Biochemist: The target is Selenoprotein W from Nitzschia inconspicua, possibly just one domain of it: MTKLKVQVQYCGYGKYYRGLKKWLEEQPDLADQIEIEGVEDRGVTGNFEIRIGPDRKLIHSKRTRGQGRAESTQERAVIAELIQDYIDENQ

The starting antibody Fv, numbered sequentially along its heavy (H:) and light (L:) chains, is: VH: EVQLVESGGGLVQPDGSLRLSCAVSGYSITSGYTWNWIRQTPGKGLEWVASVSYRGRIFYNPSVKGRITISRDGSKNTFYLQMNSLRAEDTAVYYCAKVLSPDSGFALDVWGQGTLVTVSS VL: DIQLTQSPSSLSASVGDRVTITCRASKSDSDYLSNYLNWYQQKPGRAPKLLIYAASSLQSGVPSRFSGSGSGTDFTLTISSLQPEDFATYYCQQTLSDPWTFGQGTKVEIK

In silico complex, binder last:
């Protein structure tokens, strides 16, 4: 079964991207089901944008929804819950 | 209407243990939201302790790591705070509370009445 | 950790006064704190009650005399015309980063 693509697009927030990636890969209910890809913007964009699946569903947006850089475990948990919801809905 | 009611507080000796309960009515704790414990002392004020999500993900304040655990029982619609190796600084009023929504900055919109835990000196 | 400092620690005011309480976050990584800055009211012997979330959004059922504003690291709660039932302690809270933290509180007394 192909792992779900999770794309994190960011600008200058590599520390926060790496922290989120590590945390998600440590979640037993997600670790074997997702593949996380980081895409760093070339310029200053303000992005920290997370899209999942072949339909590129936007589940987190710093630019358009005023969300953060996944610094808290609660924000990371919401991302994880939305990923799991997507997986459950597409089985 | 969502309501939260704490129970299980009381007087306990140092190094003792205590289990707090938060009974939830009006909403299933496994259907949504994040369920939280907050404590309050005159010295430290309000302090977030622990949370559990509707899917069972658990989060702790580093300050309580290793001594305090959160758990839940969906069949009883109740979540718990197990406190071990209690110290004087754990004396506080303990509240349970619900997050309004992820889009609300994780604001806590519904709170219980609080239960007092006193660790004797 | 993000520390929140409220000013003043206490105040006394008359019914009808405009009251302003400030909440200042410690510096660094606060660019989007406004979306994670909440205000609570607490009366003696009761649990906190949510007033304002995301810096400026009024919680359902809260009187419109309460308002919130601010950005960056500086935020304010304003009571436009103080009422007798507004005697309470007010707390700000941030949920931007772990651990979630609260301000130390501002006690408002009615003259």
């Amino acid at each position: 079964m192909t792992k779900l693509k999770v794309q994190v697009q960011y600008c200058g927030y590599g520390k926060y991207y790496r922290g989120l990636k590590k945390w998600l890969e440590e979640q037993p209910d997600l670790a074997d089901q997702i593949e996380i890809e980081g895409v760093e913007d070339r310029g200053v964009t303000g992005n920290f944008e997370i899209r999942i699946g072949p339909d590129r569903k936007l589940i987190h947006s710093k630019r358009t929804r005023g969300q953060g850089r996944a610094e808290s475990t609660q924000e990371r948990a919401v991302i994880a819950e939305l990923i799991q919801d997507y997986i459950d809905e597409n089985q | 209407e969502v309501q939260l009611v704490e129970s299980g507080g009381g007087l306990v000796q140092p190094d003792g243990s205590l289990r707090l309960s938060c009974a939830v009515s009006g909403y299933s704790i496994t259907s949504g939201y994040t369920w939280n414990w907050i404590r309050q002392t005159p010295g430290k004020g309000l302090e977030w302790v622990a949370s559990v999500s509707y899917r069972g993900r658990i989060f702790y304040n580093p300050s309580v790591k290793g001594r305090i655990t959160i758990s839940r029982d969906g069949s009883k619609n109740t979540f718990y705070l197990q406190m071990n190796s209690l110290r004087a600084e754990d004396t506080a009023v303990y509240y349970c509370a619900k997050v309004l929504s992820p889009d609300s900055g994780f604001a806590l919109d519904v709170w219980g009445q609080g239960t007092l835990v006193t660790v004797s000196s | 950790d993000i520390q929140l400092t409220q000013s003043p620690s206490s105040l006394s005011a008359s019914v009808g006064d405009r009251v302003t309480i400030t909440c200042r976050a410690s510096k660094s990584d606060s660019d989007y704190l406004s979306n994670y800055l909440n205000w609570y009211q607490q009366k003696p012997g009761r649990a906190p009650k949510l007033l304002i979330y995301a810096a400026s959004s009024l919680q359902s059922g809260v009187p419109s005399r309460f308002s919130g504003s601010g950005s960056g690291t500086d935020f304010t709660l304003t009571i436009s015309s103080l009422q007798p039932e507004d005697f309470a302690t007010y707390y700000c809270q941030q949920t931007l980063s772990d651990p979630w933290t609260f301000g130390q509180g501002t006690k408002v007394e009615i003259k």

Structural biologist: All structures and outcomes here are computed predictions, with no experimental test behind them.

Biochemist: What does H:Arg55→Ala/L:Trp100→Arg do?

Structural biologist: It is predicted to destabilize the complex severely. In the parent sequence, H:Arg55 in CDR-H2 forms salt bridges with the target's Asp85 and Asp88, while L:Trp100 in CDR-L3 rests against Gln74. The variant has no reliable pose, and either loss could be responsible, so we keep the parent.

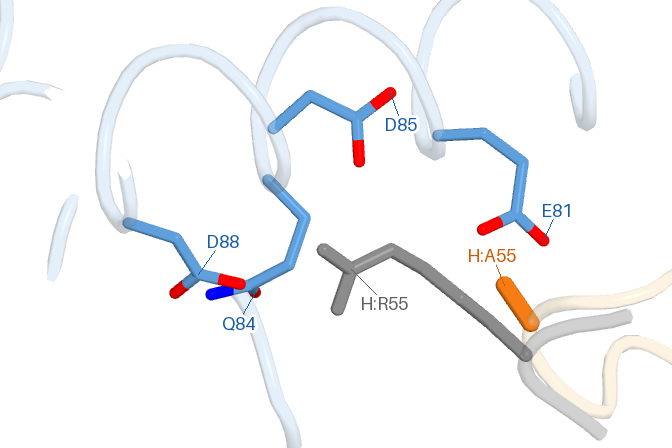
H:Arg55→Ala overlaid on the parent's pose near Glu81, Gln84, Asp85 and Asp88, with the old side chain gray, the new one orange and target residues blue. In every panel, a dashed line is a polar contact in that particular model; the text goes by what most predictions agree on, which may be fewer bonds.

Biochemist: And L:Asp98→Phe?

Structural biologist: That variant is far less likely to bind, by the model, and is dropped. The CDR-L3 aspartate lies against the target's Ser72 and hydrogen-bonds to Thr73, including its backbone. Phenylalanine is bulkier and cannot make those bonds, which may explain why no convincing pose emerges.

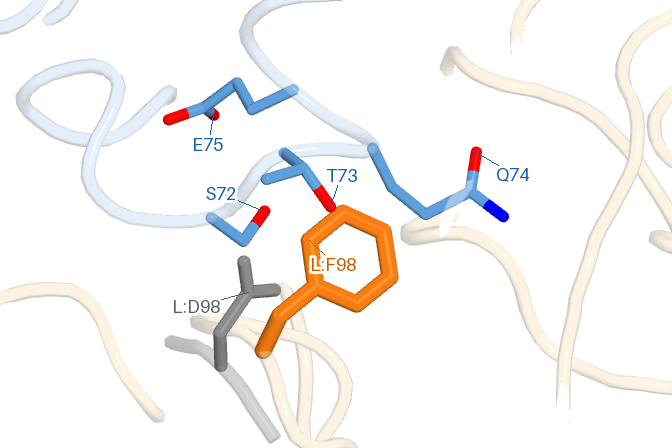
L:Asp98→Phe overlaid on the parent's pose beside Ser72, Thr73, Gln74 and Glu75.

Biochemist: How about H:Arg55→Gln/H:Arg57→Thr?

Structural biologist: Binding is predicted to diminish sharply, so the parent stays. H:Arg57, also in CDR-H2, pairs with the target's Asp29 and Glu81. Removing both arginines plausibly leaves this acidic surface without charge partners, though the pose is too uncertain to show it.

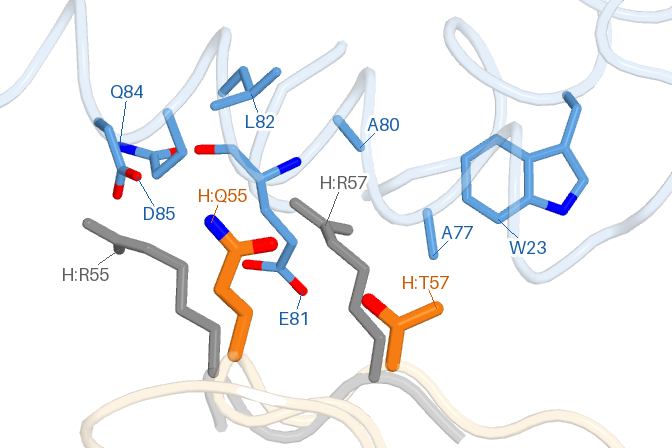
H:Arg55→Gln/H:Arg57→Thr overlaid on the parent's pose near Trp23, Glu81, Gln84 and Asp85.

Biochemist: What happens with H:Thr34→Trp?

Structural biologist: It is predicted to stabilize the complex. Threonine in CDR-H1 only grazes the target's Gln74, whereas tryptophan covers Gln74, Ala77 and Val78 and hydrogen-bonds to Glu81. Filling that space along the helix apparently outweighs losses elsewhere, including the H:Ser51 hydrogen bond to Gln74 and the H:Arg57 salt bridge to Glu81. This becomes the parent sequence.

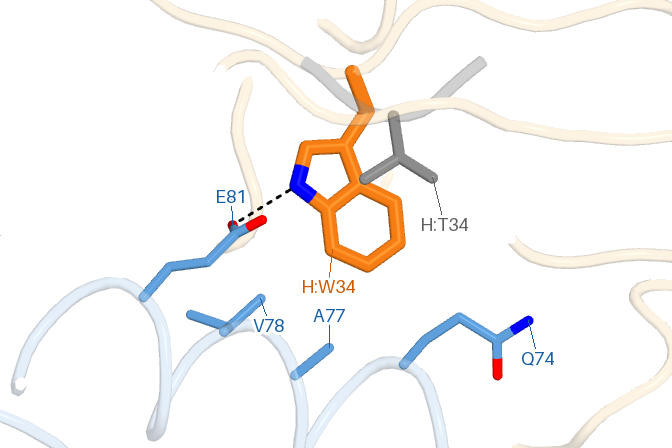
H:Thr34→Trp beside Gln74, Ala77, Val78 and Glu81.

Biochemist: What about L:Asp98→Ser/L:Trp100→Thr?

Structural biologist: The model makes it less likely to bind. Both original residues now press against the target's Gln74, but serine makes no lasting contact and threonine scarcely reaches it. H:Trp34 loses its packing there too. The smaller pair probably leaves Gln74 poorly enclosed, and we retain the parent.

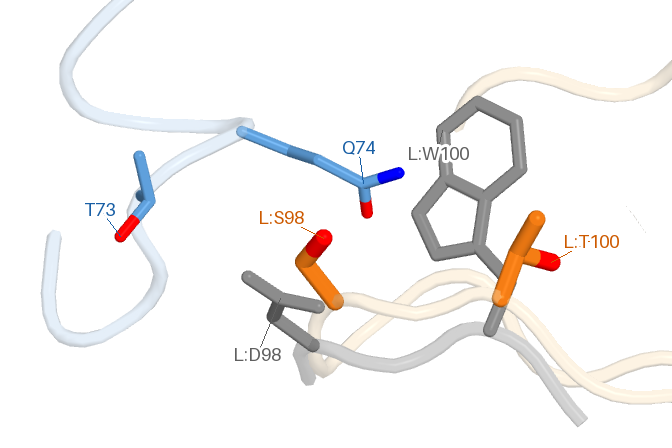
L:Asp98→Ser/L:Trp100→Thr near Thr73 and Gln74.

Biochemist: And H:Phe106→Leu/L:Leu96→Ile?

Structural biologist: Predicted binding is essentially unchanged, so neither is adopted. H:Phe106 in CDR-H3 sits on the target's Gln74 and Val78, which leucine only brushes. In CDR-L3, position 96 loses a backbone hydrogen bond to Ser72, while L:Tyr36 gains packing on Gln67. These conservative substitutions seem tolerable together, perhaps because both remain hydrophobic.

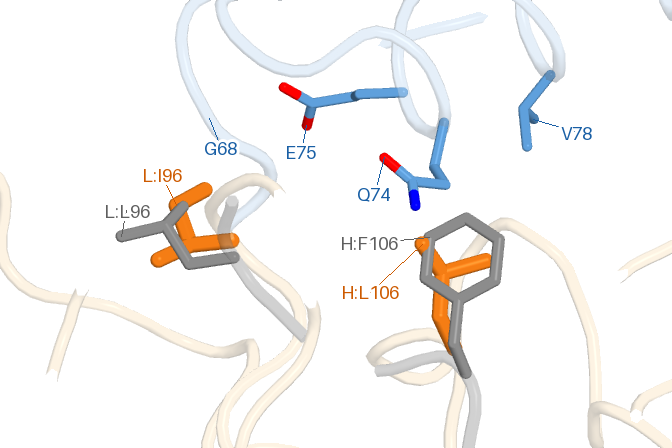
H:Phe106→Leu/L:Leu96→Ile near Gly68, Gln74, Glu75 and Val78.

Biochemist: What does H:Phe106→Trp give?

Structural biologist: A large predicted destabilization of the complex, and we discard it. The model cannot place this variant with confidence. The larger ring may not fit where phenylalanine meets the target's Gln74 and Val78.

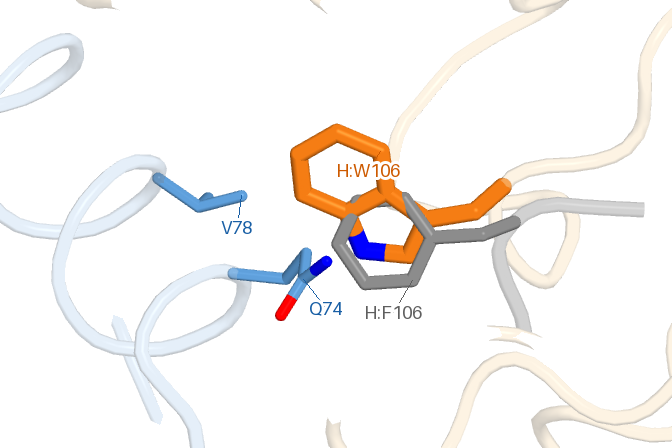
H:Phe106→Trp beside Gln74 and Val78.

Biochemist: How does H:Ser53→Asn/H:Arg57→Tyr fare?

Structural biologist: It is much less likely to bind, by the model, so the parent stands. H:Ser53 in CDR-H2 hydrogen-bonds to the target's Glu81, while H:Arg57 lies against that glutamate and bonds to Gln27. With two substitutions and no dependable pose, I cannot assign the blame.

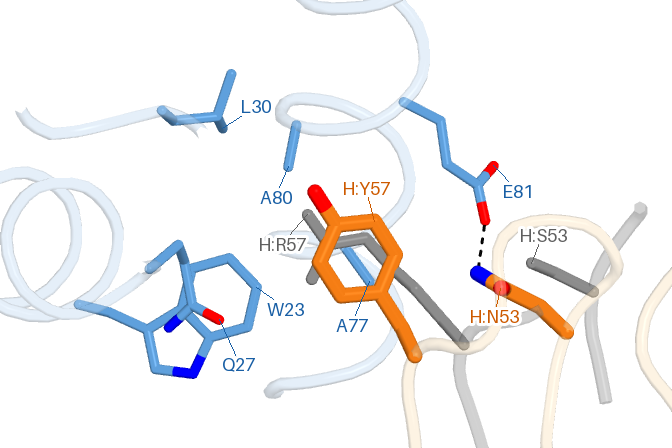
H:Ser53→Asn/H:Arg57→Tyr near Trp23, Gln27, Ala77 and Glu81.

Biochemist: What about L:Leu96→Lys?

Structural biologist: This one is predicted to boost binding. Leucine's backbone hydrogen bond to the target's Ser72 gives way to a salt bridge between lysine and Glu71. The new charge is also close to the target's Arg69, but the attraction seems to outweigh that repulsion. We carry the lysine forward.

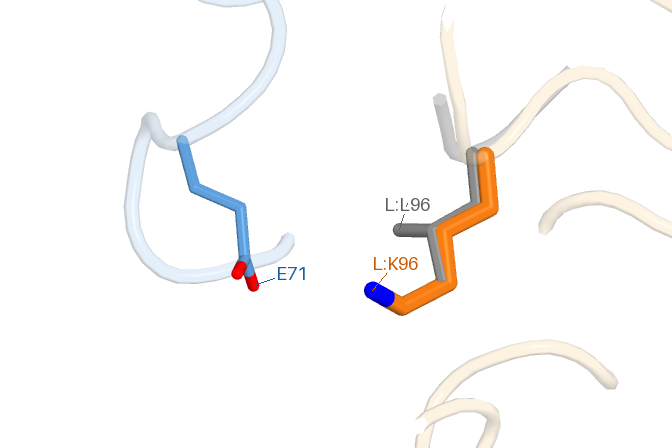
L:Leu96→Lys beside Glu71.

Biochemist: And H:Arg57→Tyr/L:Ser57→Arg?

Structural biologist: The pair is predicted to stabilize the complex and joins the parent sequence. H:Arg57 hydrogen-bonds to the target's Gln27 and Gln84 and leans on Ala77 and Glu81. Tyrosine gives up those bonds but spreads across Trp23, Ala77, Ala80 and Glu81, a largely nonpolar patch suited to a ring. Position 57 in CDR-L2 makes no persistent target contact either way. Tyrosine is therefore the likelier contributor, although it is not isolated here. The result also casts suspicion on H:Ser53→Asn in the earlier pairing.

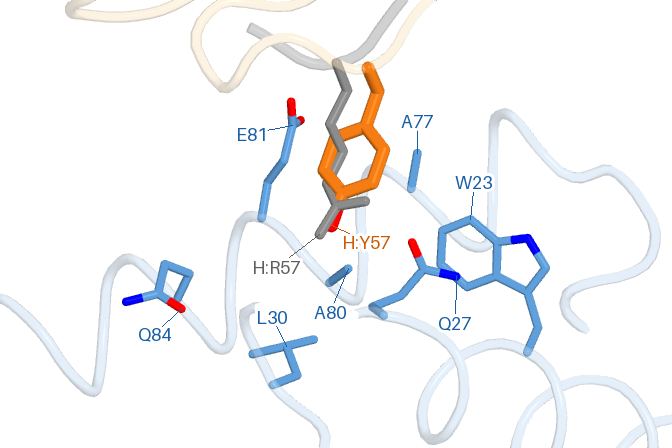
H:Arg57→Tyr near Trp23, Gln27, Ala77, Ala80, Glu81 and Gln84.

Biochemist: What happens with H:Ser53→Trp?

Structural biologist: Predicted binding diminishes greatly, and serine stays. Tryptophan lies on the target's Ala77 and Glu81 but loses serine's hydrogen bond to Glu81. H:Trp34 also loses its bond to Glu81, and H:Tyr54 lets go of Asp85. Extra bulk here appears to disrupt the neighbors, which would fit the asparagine variant too.

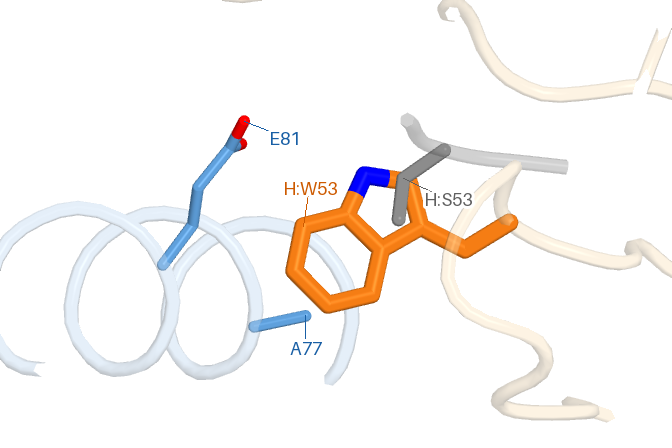
H:Ser53→Trp beside Ala77 and Glu81.

Biochemist: How about H:Phe106→Asn?

Structural biologist: By the model, it is far less likely to bind, so it is set aside. Asparagine keeps none of the ring's steady contact with the target's Gln74 and Val78, and H:Asp103 loses a hydrogen bond to Gln67. Taken with leucine and tryptophan, this suggests a site for a medium-sized hydrophobic side chain.

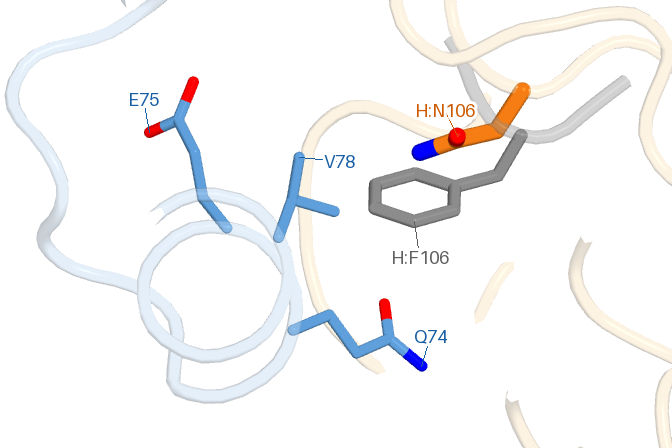
H:Phe106→Asn near Gln74, Glu75 and Val78.

Biochemist: And H:Tyr57→Asn?

Structural biologist: It is predicted to destabilize the complex, and we keep tyrosine. Asparagine hydrogen-bonds to the target's Glu81 but abandons Trp23, Ala77 and Ala80. That bond seems a poor exchange for the ring's broad coverage.

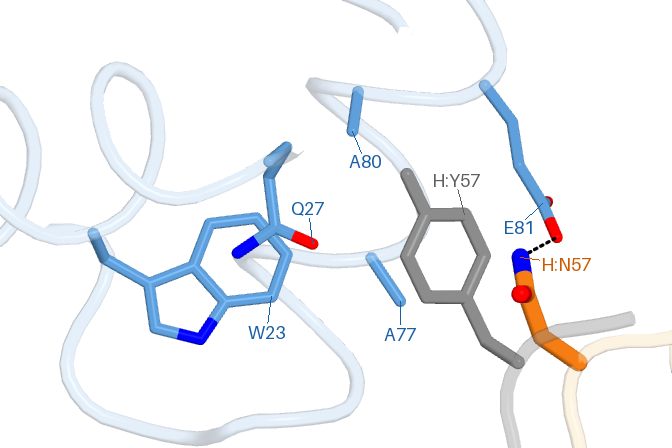
H:Tyr57→Asn near Trp23, Gln27, Ala77, Ala80 and Glu81.

Biochemist: What does H:Tyr54→Ser do?

Structural biologist: The prediction is for greatly diminished binding, so the parent remains. This CDR-H2 tyrosine packs against the target's Glu81 and Asp85 and hydrogen-bonds to Asp85. Serine bonds to Glu81 instead, while H:Trp34 loses its own bond there and H:Arg55 stops packing against Asp85. Tyrosine's reach probably helps organize this whole cluster.

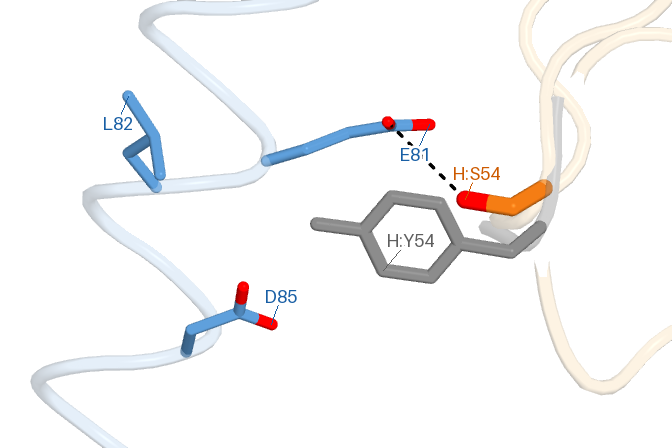
H:Tyr54→Ser near Glu81, Leu82 and Asp85.

Biochemist: What about H:Arg55→Tyr/H:Phe106→Gln?

Structural biologist: Together they are predicted to destabilize the complex strongly, and neither is kept. Tyrosine replaces the salt bridges to the target's Asp85 and Asp88 with hydrogen bonds. Glutamine makes only glancing contact with Gln74 and Val78, and H:Pro102 comes away from Val78. Lost charge pairing and lost hydrophobic packing could both contribute.

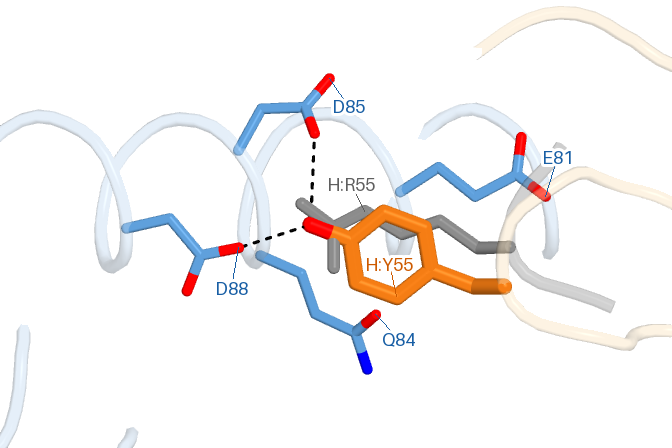
H:Arg55→Tyr beside Glu81, Gln84, Asp85 and Asp88.

Biochemist: Which design comes out best overall?

Structural biologist: The one carrying H:Thr34→Trp/H:Arg57→Tyr/L:Ser57→Arg/L:Leu96→Lys. By the model, it is far more likely to bind than the starting Fv, and its interface is confidently predicted. Its sequence is: VH: EVQLVESGGGLVQPDGSLRLSCAVSGYSITSGYWWNWIRQTPGKGLEWVASVSYRGYIFYNPSVKGRITISRDGSKNTFYLQMNSLRAEDTAVYYCAKVLSPDSGFALDVWGQGTLVTVSS VL: DIQLTQSPSSLSASVGDRVTITCRASKSDSDYLSNYLNWYQQKPGRAPKLLIYAASRLQSGVPSRFSGSGSGTDFTLTISSLQPEDFATYYCQQTKSDPWTFGQGTKVEIK

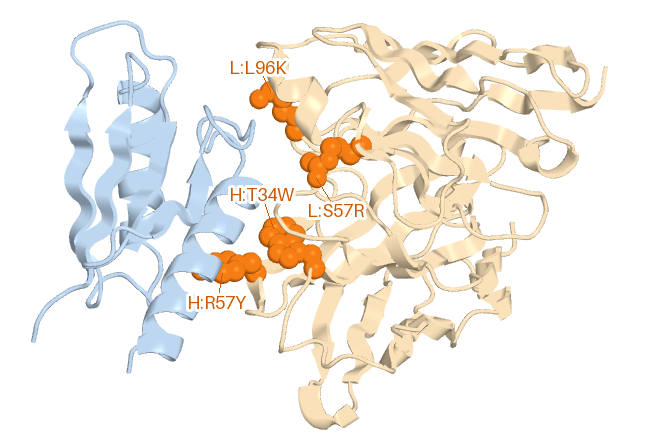
The final complex, with the target pale blue, the binder pale orange and side chains that differ from the start as orange spheres.

Biochemist: So what does this target want from a binder?

Structural biologist: The predictions favor aromatic coverage of its helical face: H:Trp34 over Gln74, Ala77 and Val78, H:Tyr57 toward Trp23 and Ala80, and H:Tyr54 on Glu81 and Asp85. Position H:106 suits phenylalanine, or perhaps leucine, against Val78, while L:Asp98 and L:Trp100 help enclose Gln74. A small serine at H:53 bonds to Glu81 without apparent crowding.

They also favor positive charges facing acidic residues: L:Lys96 at Glu71, and probably H:Arg55 at Asp85 and Asp88, although that arginine is never replaced alone. They argue against bulk at H:53 or L:98, tryptophan or polar residues at H:106, and trading the rings at H:54 and H:57 for short polar side chains.